# Side-chain swaps in a minibinder against glycine cleavage system protein H

The target was glycine cleavage system protein H from Oceanobacillus halophilus.

Target sequence: MKLDWRGCMVRDNWKVTGDGLWIAKTMKGCRIGFTPKVVAKMGNIRFMELLTIGEIEEGEPLLIVETLKAVHEISVPISGEIVSINKKVFESPELLTDQAWIIQMTNVKDMEYQKLPDYKQVEWQIG

Starting minibinder, 65 residues: SRVYEEFAEFLERQARSDPEAARKAAEMRRVLEEAKRDPDAAERLMRRHREEYREHYLAFLDSLQ

Co-folded model of the target and the binder:
């Protein structure tokens, strides 16, 4: 993980989705988390619940997130296989930030990944 | 959803040594049967009783890794 002078993740080759997820490519697949805008919009998260494991197709339900305002259903943005979850985020979802990954996937479809917008194109939206 | 079926299976594996898991497994199985007619039933159970299920749910997530 590469950090800038503020201690924040450097996101040079990351992707973003229309639903406000970031996707960071790894050696074997990718990691997925929430963008700063979505974290700010959701506010205080009460719990997160995983809806699927293993093989999944783009658009299938991934997570339920309950906040003080609403219940959000988050769809998976890319086809592949979910192989791990960030237990710390599920244990303490109220501490979630845009720097935390939520799930890790392998065997992701590269063509689906490449079609996504680059994260740097929307980086200034958080300011 | 497939994850709730797997959670019920996890609870059933714990039931031999954990009476709380046995009770929760039975409740989840009843709700999964209801879910055939009402697909949101398991989600409503977890949302309504999240604190009661929290420790077992986190252990279940840990078992997936």

The site combined target strand residues (Arg46 to Leu50, Ile64, Glu66, Val71, Ser84 and Ile85), a loop (Leu51 to Ile53) and helical residues (Lys87, Phe90 and Glu91). The binder met it mainly through its first and third helices.

No assay was performed: every structure and outcome here is a computational prediction. Each candidate was made from, and compared with, the baseline, meaning the best design up to that point.

## E43D and R54M

The pair E43D and R54M was computed to be strongly unfavorable. In the binder's third helix, Glu43 had rested against target Ile64, and Arg54 had hydrogen-bonded to the backbone of target Glu91. The candidate could not be placed reliably, and the two swaps' effects could not be separated.

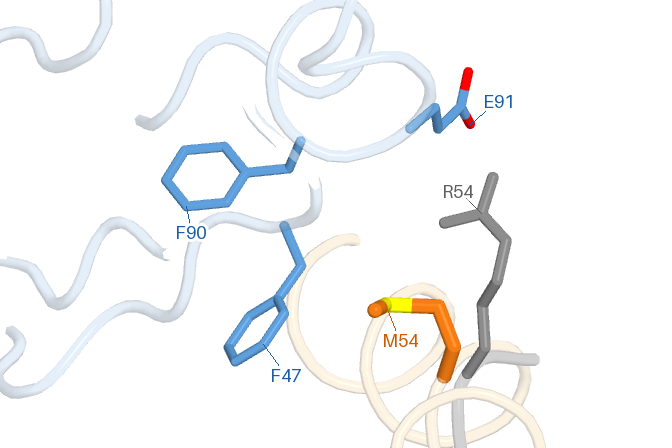
R54M overlaid on the baseline pose near target Phe47, Phe90 and Glu91, with the old side chain gray, the new one orange and target residues blue. The close-ups each come from a single predicted structure, whose polar contacts are dashed; the discussion ignores those that don't recur across predictions.

## R2V and R47S

Together, R2V and R47S scored below the baseline. Binder Arg2 had hydrogen-bonded to target Thr52 and the backbone of Ile53 and Glu55, while binder Arg47 had touched target Val71. Valine's side chain cannot hydrogen-bond and serine has little reach, so either might have contributed, but the pose was uncertain.

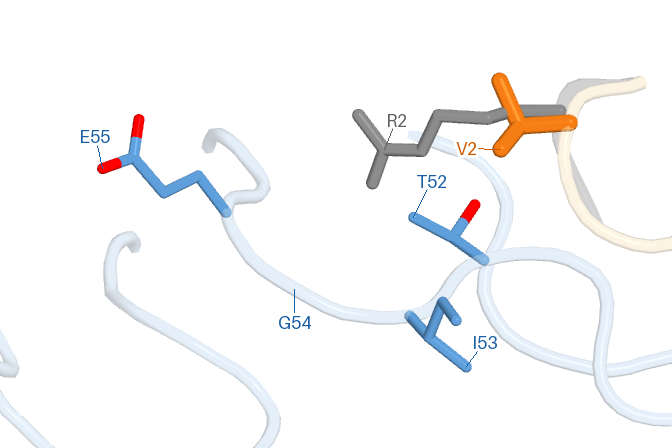
R2V beside target Thr52, Ile53, Gly54 and Glu55.

## R54L

R54L fell far behind in the prediction, with no dependable pose. Leucine's side chain cannot donate the hydrogen bond that arginine had made to the backbone of target Glu91, a plausible reason for the loss.

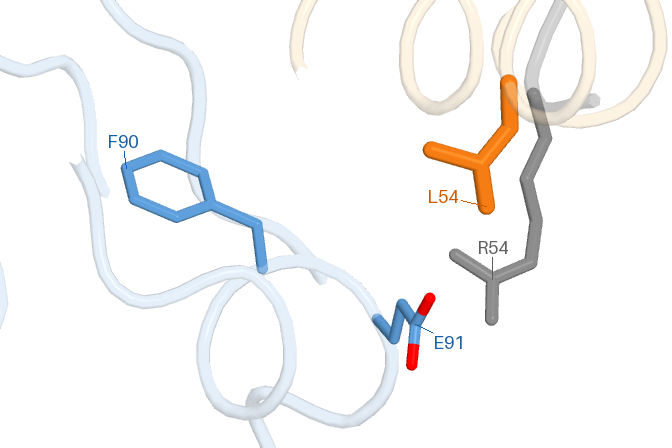
R54L overlaid on the baseline pose near target Phe90 and Glu91.

## L58A

The calculation strongly disfavored L58A. Binder Leu58, in the third helix, had lain against target Phe90 and Glu91. Alanine was probably too short to cover that surface, and the complex was no longer confidently modelled.

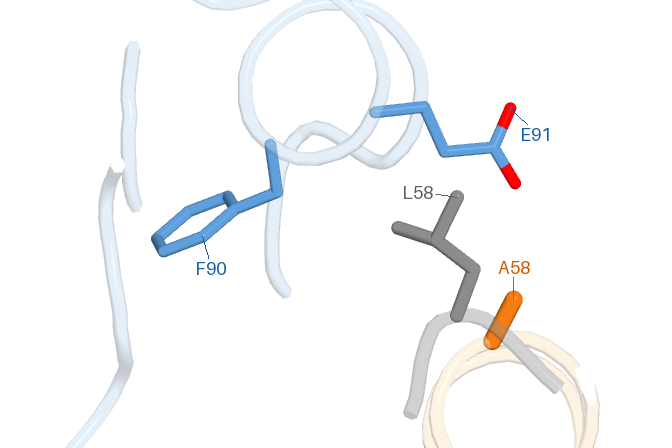
L58A beside target Phe90 and Glu91.

## R54M

R54M alone scored below the baseline and left the pose unresolved. Methionine is long and flexible like arginine, but lacks its charge and hydrogen-bond donors. Together with leucine, it suggested that nonpolar bulk could not replace the bond to target Glu91.

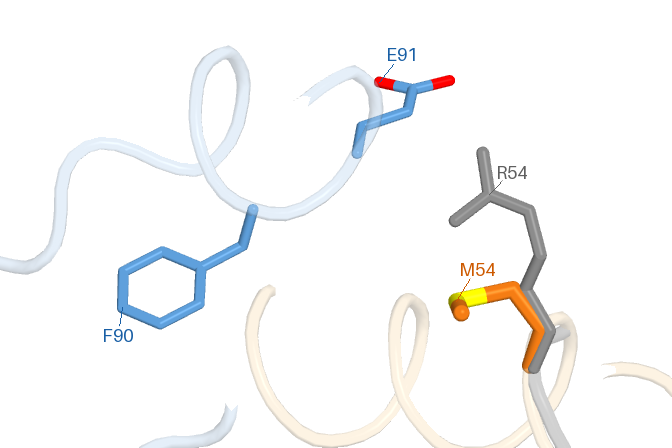
R54M beside target Phe90 and Glu91.

## Y4R and R47Y

Y4R with R47Y came out ahead in the prediction and became the baseline. In the binder's first helix, Tyr4 had hydrogen-bonded to target Glu49 and touched both it and Leu51; Arg4 instead formed a salt bridge with Glu49. At binder position 47, contact shifted from target Val71 to Glu66.

Binder Val3 and Tyr57 gained contacts with target Leu50 and Phe47, respectively, while binder Glu6, Glu43 and Met46 lost theirs. Charge pairing offered an explanation, but neither swap was tested alone.

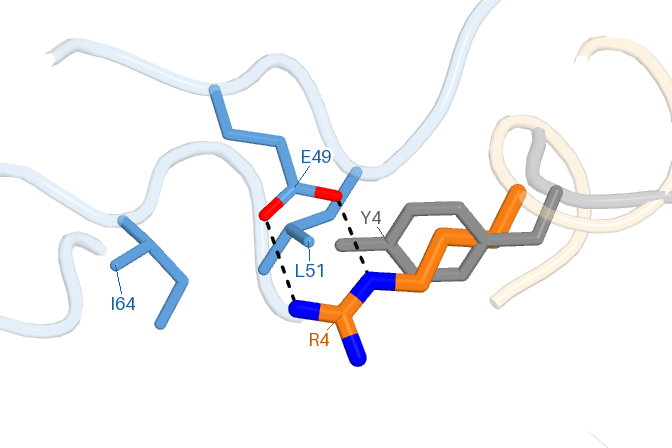
Y4R beside target Glu49, Leu51 and Ile64.

## D62Y

D62Y was computed to be highly unfavorable, and its placement was unreliable. Near the end of the third helix, binder Asp62 had formed a salt bridge with target Lys87. A bulky, neutral tyrosine could not preserve that pairing, which probably mattered.

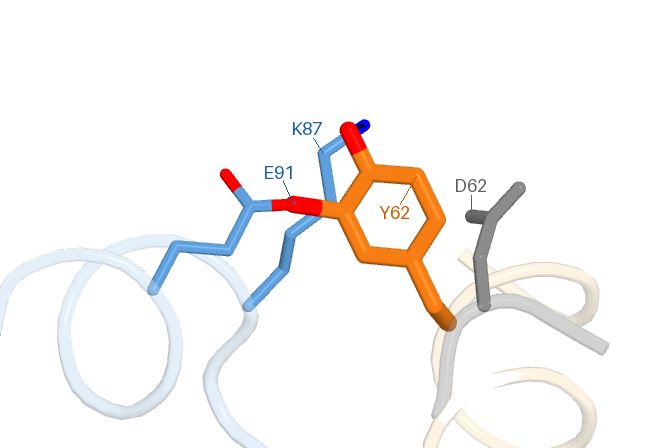
D62Y beside target Lys87 and Glu91.

## L58K

L58K scored about level with the baseline and was not kept. Lysine retained contact with target Glu91 but not Phe90. The backbone of binder Leu61 gained a hydrogen bond to target Lys87, while binder Asp62 and Gln65 lost some packing. Given the alanine result, side-chain length seemed more important here than being strictly hydrophobic.

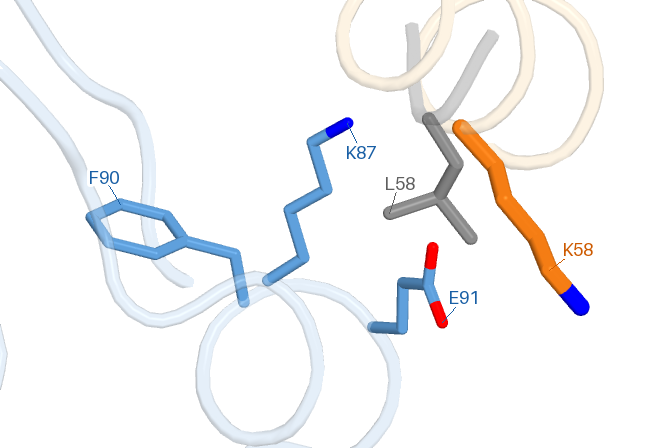
L58K beside target Lys87, Phe90 and Glu91.

## Y57F and L58E

Combining Y57F and L58E was heavily disfavored by the calculation, which gave no trustworthy pose. Binder Tyr57 had touched target Phe47 and Glu49 and hydrogen-bonded to the backbone of Leu50. Phenylalanine lacks the hydroxyl for that bond, and glutamate at 58 would put a negative charge near target Glu91. Either could have been responsible.

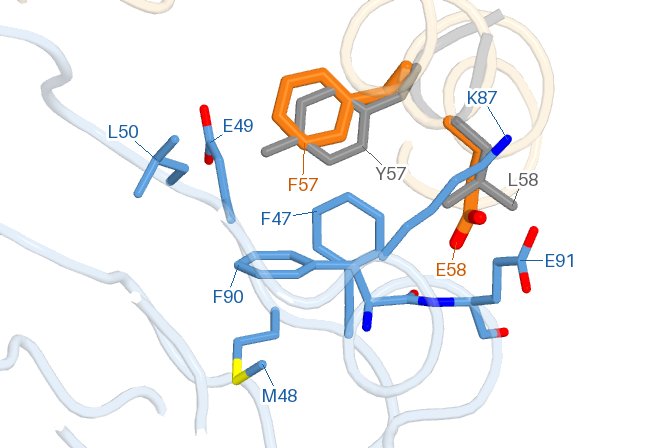
Y57F and L58E overlaid on the baseline pose near target Phe47 to Leu50, Lys87, Phe90 and Glu91.

## Y57V

Y57V scored far below the baseline, again without a settled pose. Valine removed both the ring that had met target Phe47 and Glu49 and the hydroxyl that had reached Leu50. This supported a role for tyrosine without showing which feature mattered more.

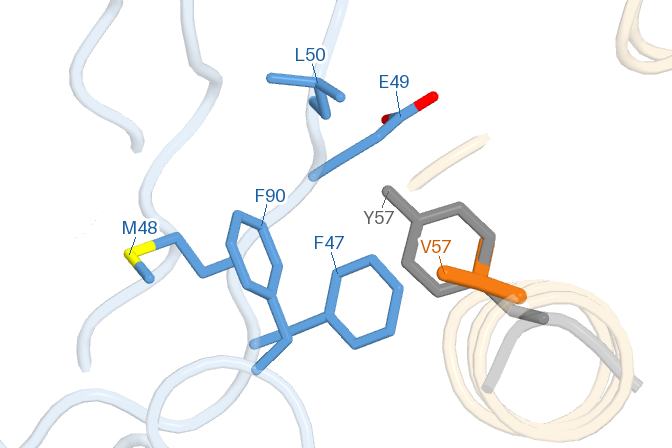
Y57V overlaid on the baseline pose near target Phe47 to Leu50 and Phe90.

## R4Y and R50H

The candidate with R4Y and R50H came out behind in the prediction. Binder Tyr4 traded the salt bridge with target Glu49 for a hydrogen bond and packing. In the third helix, His50 kept arginine's contact with target Phe47 but lost its salt bridge with Glu66. Binder Met46 regained target Glu49, while binder Tyr57 left Phe47. Weaker charge pairing might explain the result, though neither swap was isolated.

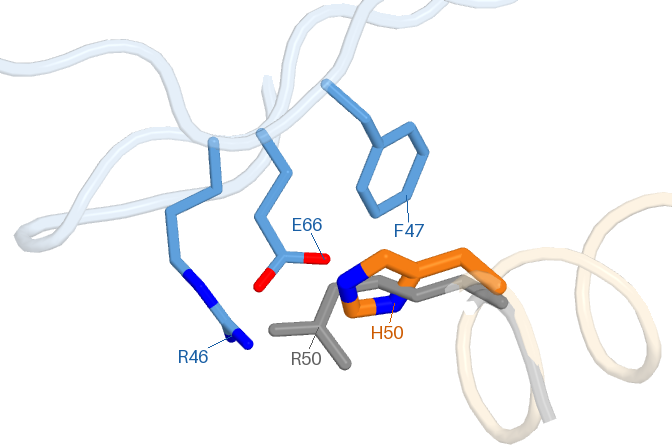
R50H beside target Arg46, Phe47 and Glu66.

## V31F and R50F

V31F with R50F was computed to be roughly neutral, and the baseline stood. Binder position 31, in the second helix, had no persistent target contact before or after. Binder Phe50 touched target Phe47 but gave up Glu66. Binder Tyr47 gained target Phe47 and Ile64, while binder Tyr57 and Gln65 lost some packing. The salt bridge from position 50 therefore appeared dispensable in this combination.

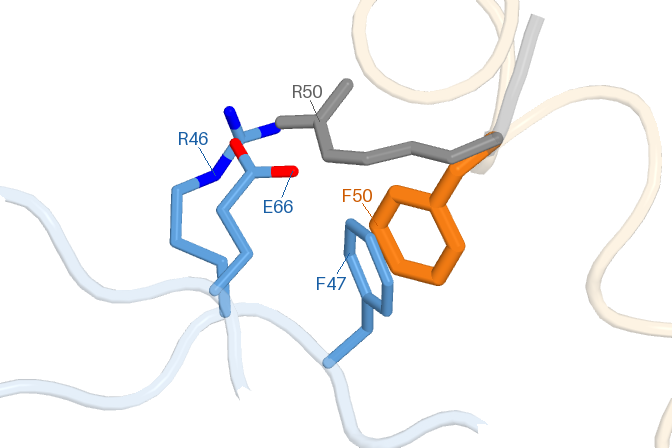
R50F beside target Arg46, Phe47 and Glu66.

## D40G

D40G was strongly favored by the calculation and was carried forward. Neither aspartate nor glycine at this third-helix position made lasting contact with the target. Elsewhere, binder Met46 settled against target Phe47 and Glu49, binder Glu43 approached the like-charged target Glu66, and binder Arg50 lost its salt bridge. Glycine may have let the helix reseat, but these mixed changes did not clearly explain so large a gain.

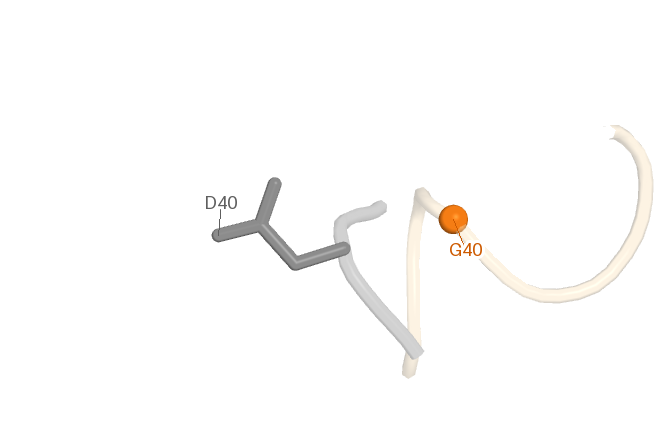
D40G, with no target residue near enough to be drawn.

## R4Y and E43Y

R4Y with E43Y scored far below the new baseline. Binder position 4 again exchanged its salt bridge with target Glu49 for a hydrogen bond, and position 43 moved from target Glu66 to Ile64. Binder Tyr47 gained a hydrogen bond to Glu66, but binder Met46, Tyr47 and Arg54 lost packing against target Phe47, Arg46 and Glu91, respectively. Removing a like-charge pair apparently did not offset these losses.

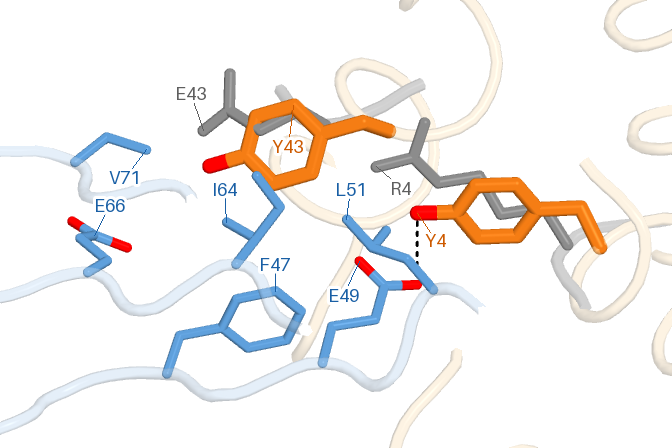
E43Y and R4Y beside target Phe47, Glu49, Leu51, Ile64, Glu66 and Val71.

## R50L and Q65K

The prediction put R50L with Q65K far behind. Binder Leu50 touched target Phe47 and Glu49, without arginine's like-charge approach to Arg46. At the binder's C-terminus, Gln65 had touched target Ile85 and hydrogen-bonded to its backbone; Lys65 instead lay against target Lys87.

Binder Glu51 gained a salt bridge with target Arg46, but binder Met46 lost Phe47 and Glu49. The lost terminal bond and the altered packing were both possible causes.

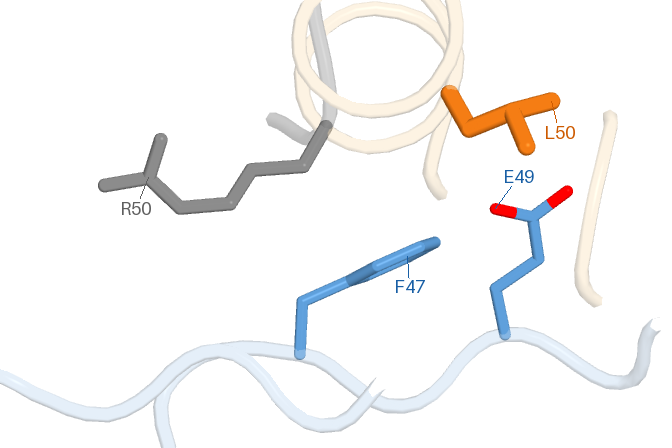
R50L near target Phe47 and Glu49, with the old binder overlaid on the new pose.

## H49K

H49K was computed to be favorable and joined the baseline. This third-helix position had no consistent target contact with either side chain. Lysine generally suits helices better than histidine, but the contacts themselves offered no explanation.

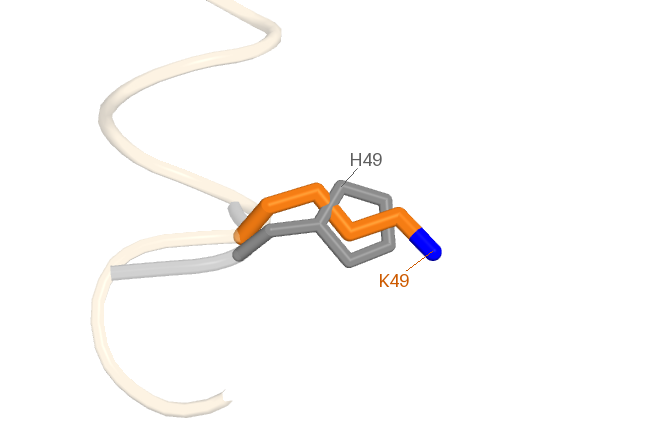
H49K, with no target residue within drawing distance.

## E43D

E43D alone was disfavored by the calculation and was not retained. Binder Glu43 had touched target Val71 despite lying near the like-charged Glu66, whereas the shorter aspartate only grazed target Ile64 and Glu66. The swap kept the charge but reduced the reach, which may have cost useful packing.

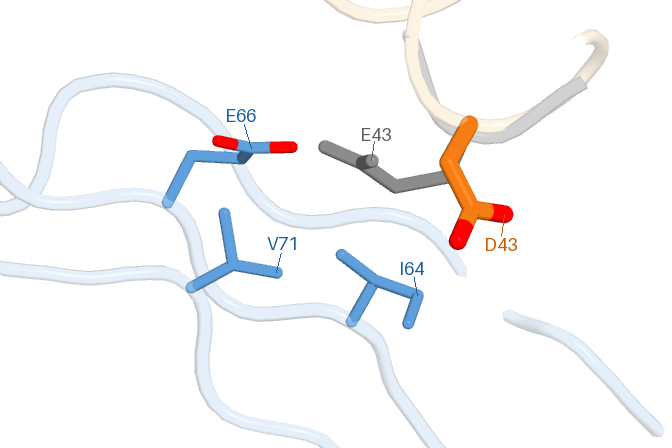
E43D beside target Ile64, Glu66 and Val71.

## The resulting design

The best design carried Y4R, D40G, R47Y and H49K. It scored far above the start, with a confidently predicted interface.

Final sequence: SRVREEFAEFLERQARSDPEAARKAAEMRRVLEEAKRDPGAAERLMYRKREEYREHYLAFLDSLQ

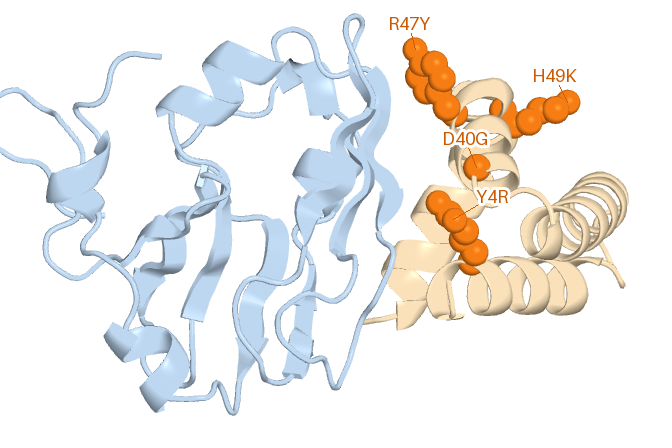
The final complex, with the target pale blue, the binder pale orange and side chains that differ from the start as orange spheres.

## What the predictions favored at this site

The clearest preferences lay along the binder's third helix. The predictions favored Arg54 bonding to the backbone of target Glu91, Tyr57 reaching the backbone of target Leu50, a long leucine or lysine at 58, and Asp62 paired with target Lys87. Binder Leu61 and Leu64 supplied hydrophobic contacts but were never varied, and Gln65, which bonded to target Ile85, was changed only in a pair.

Along the target's strands, the calculation favored Arg4 opposite Glu49 together with Tyr47 against Arg46, Phe47 and Glu66. Binder Met46 and Arg50 also covered target Phe47, and phenylalanine at 50 was tolerated alongside V31F. Away from the interface, Gly40 and Lys49 were favored for reasons that remained unclear.

The predictions argued against leucine or methionine at binder position 54, shortening at 43, 57 or 58, and tyrosine at 62. Restoring Tyr4 was also disfavored, although only in paired swaps.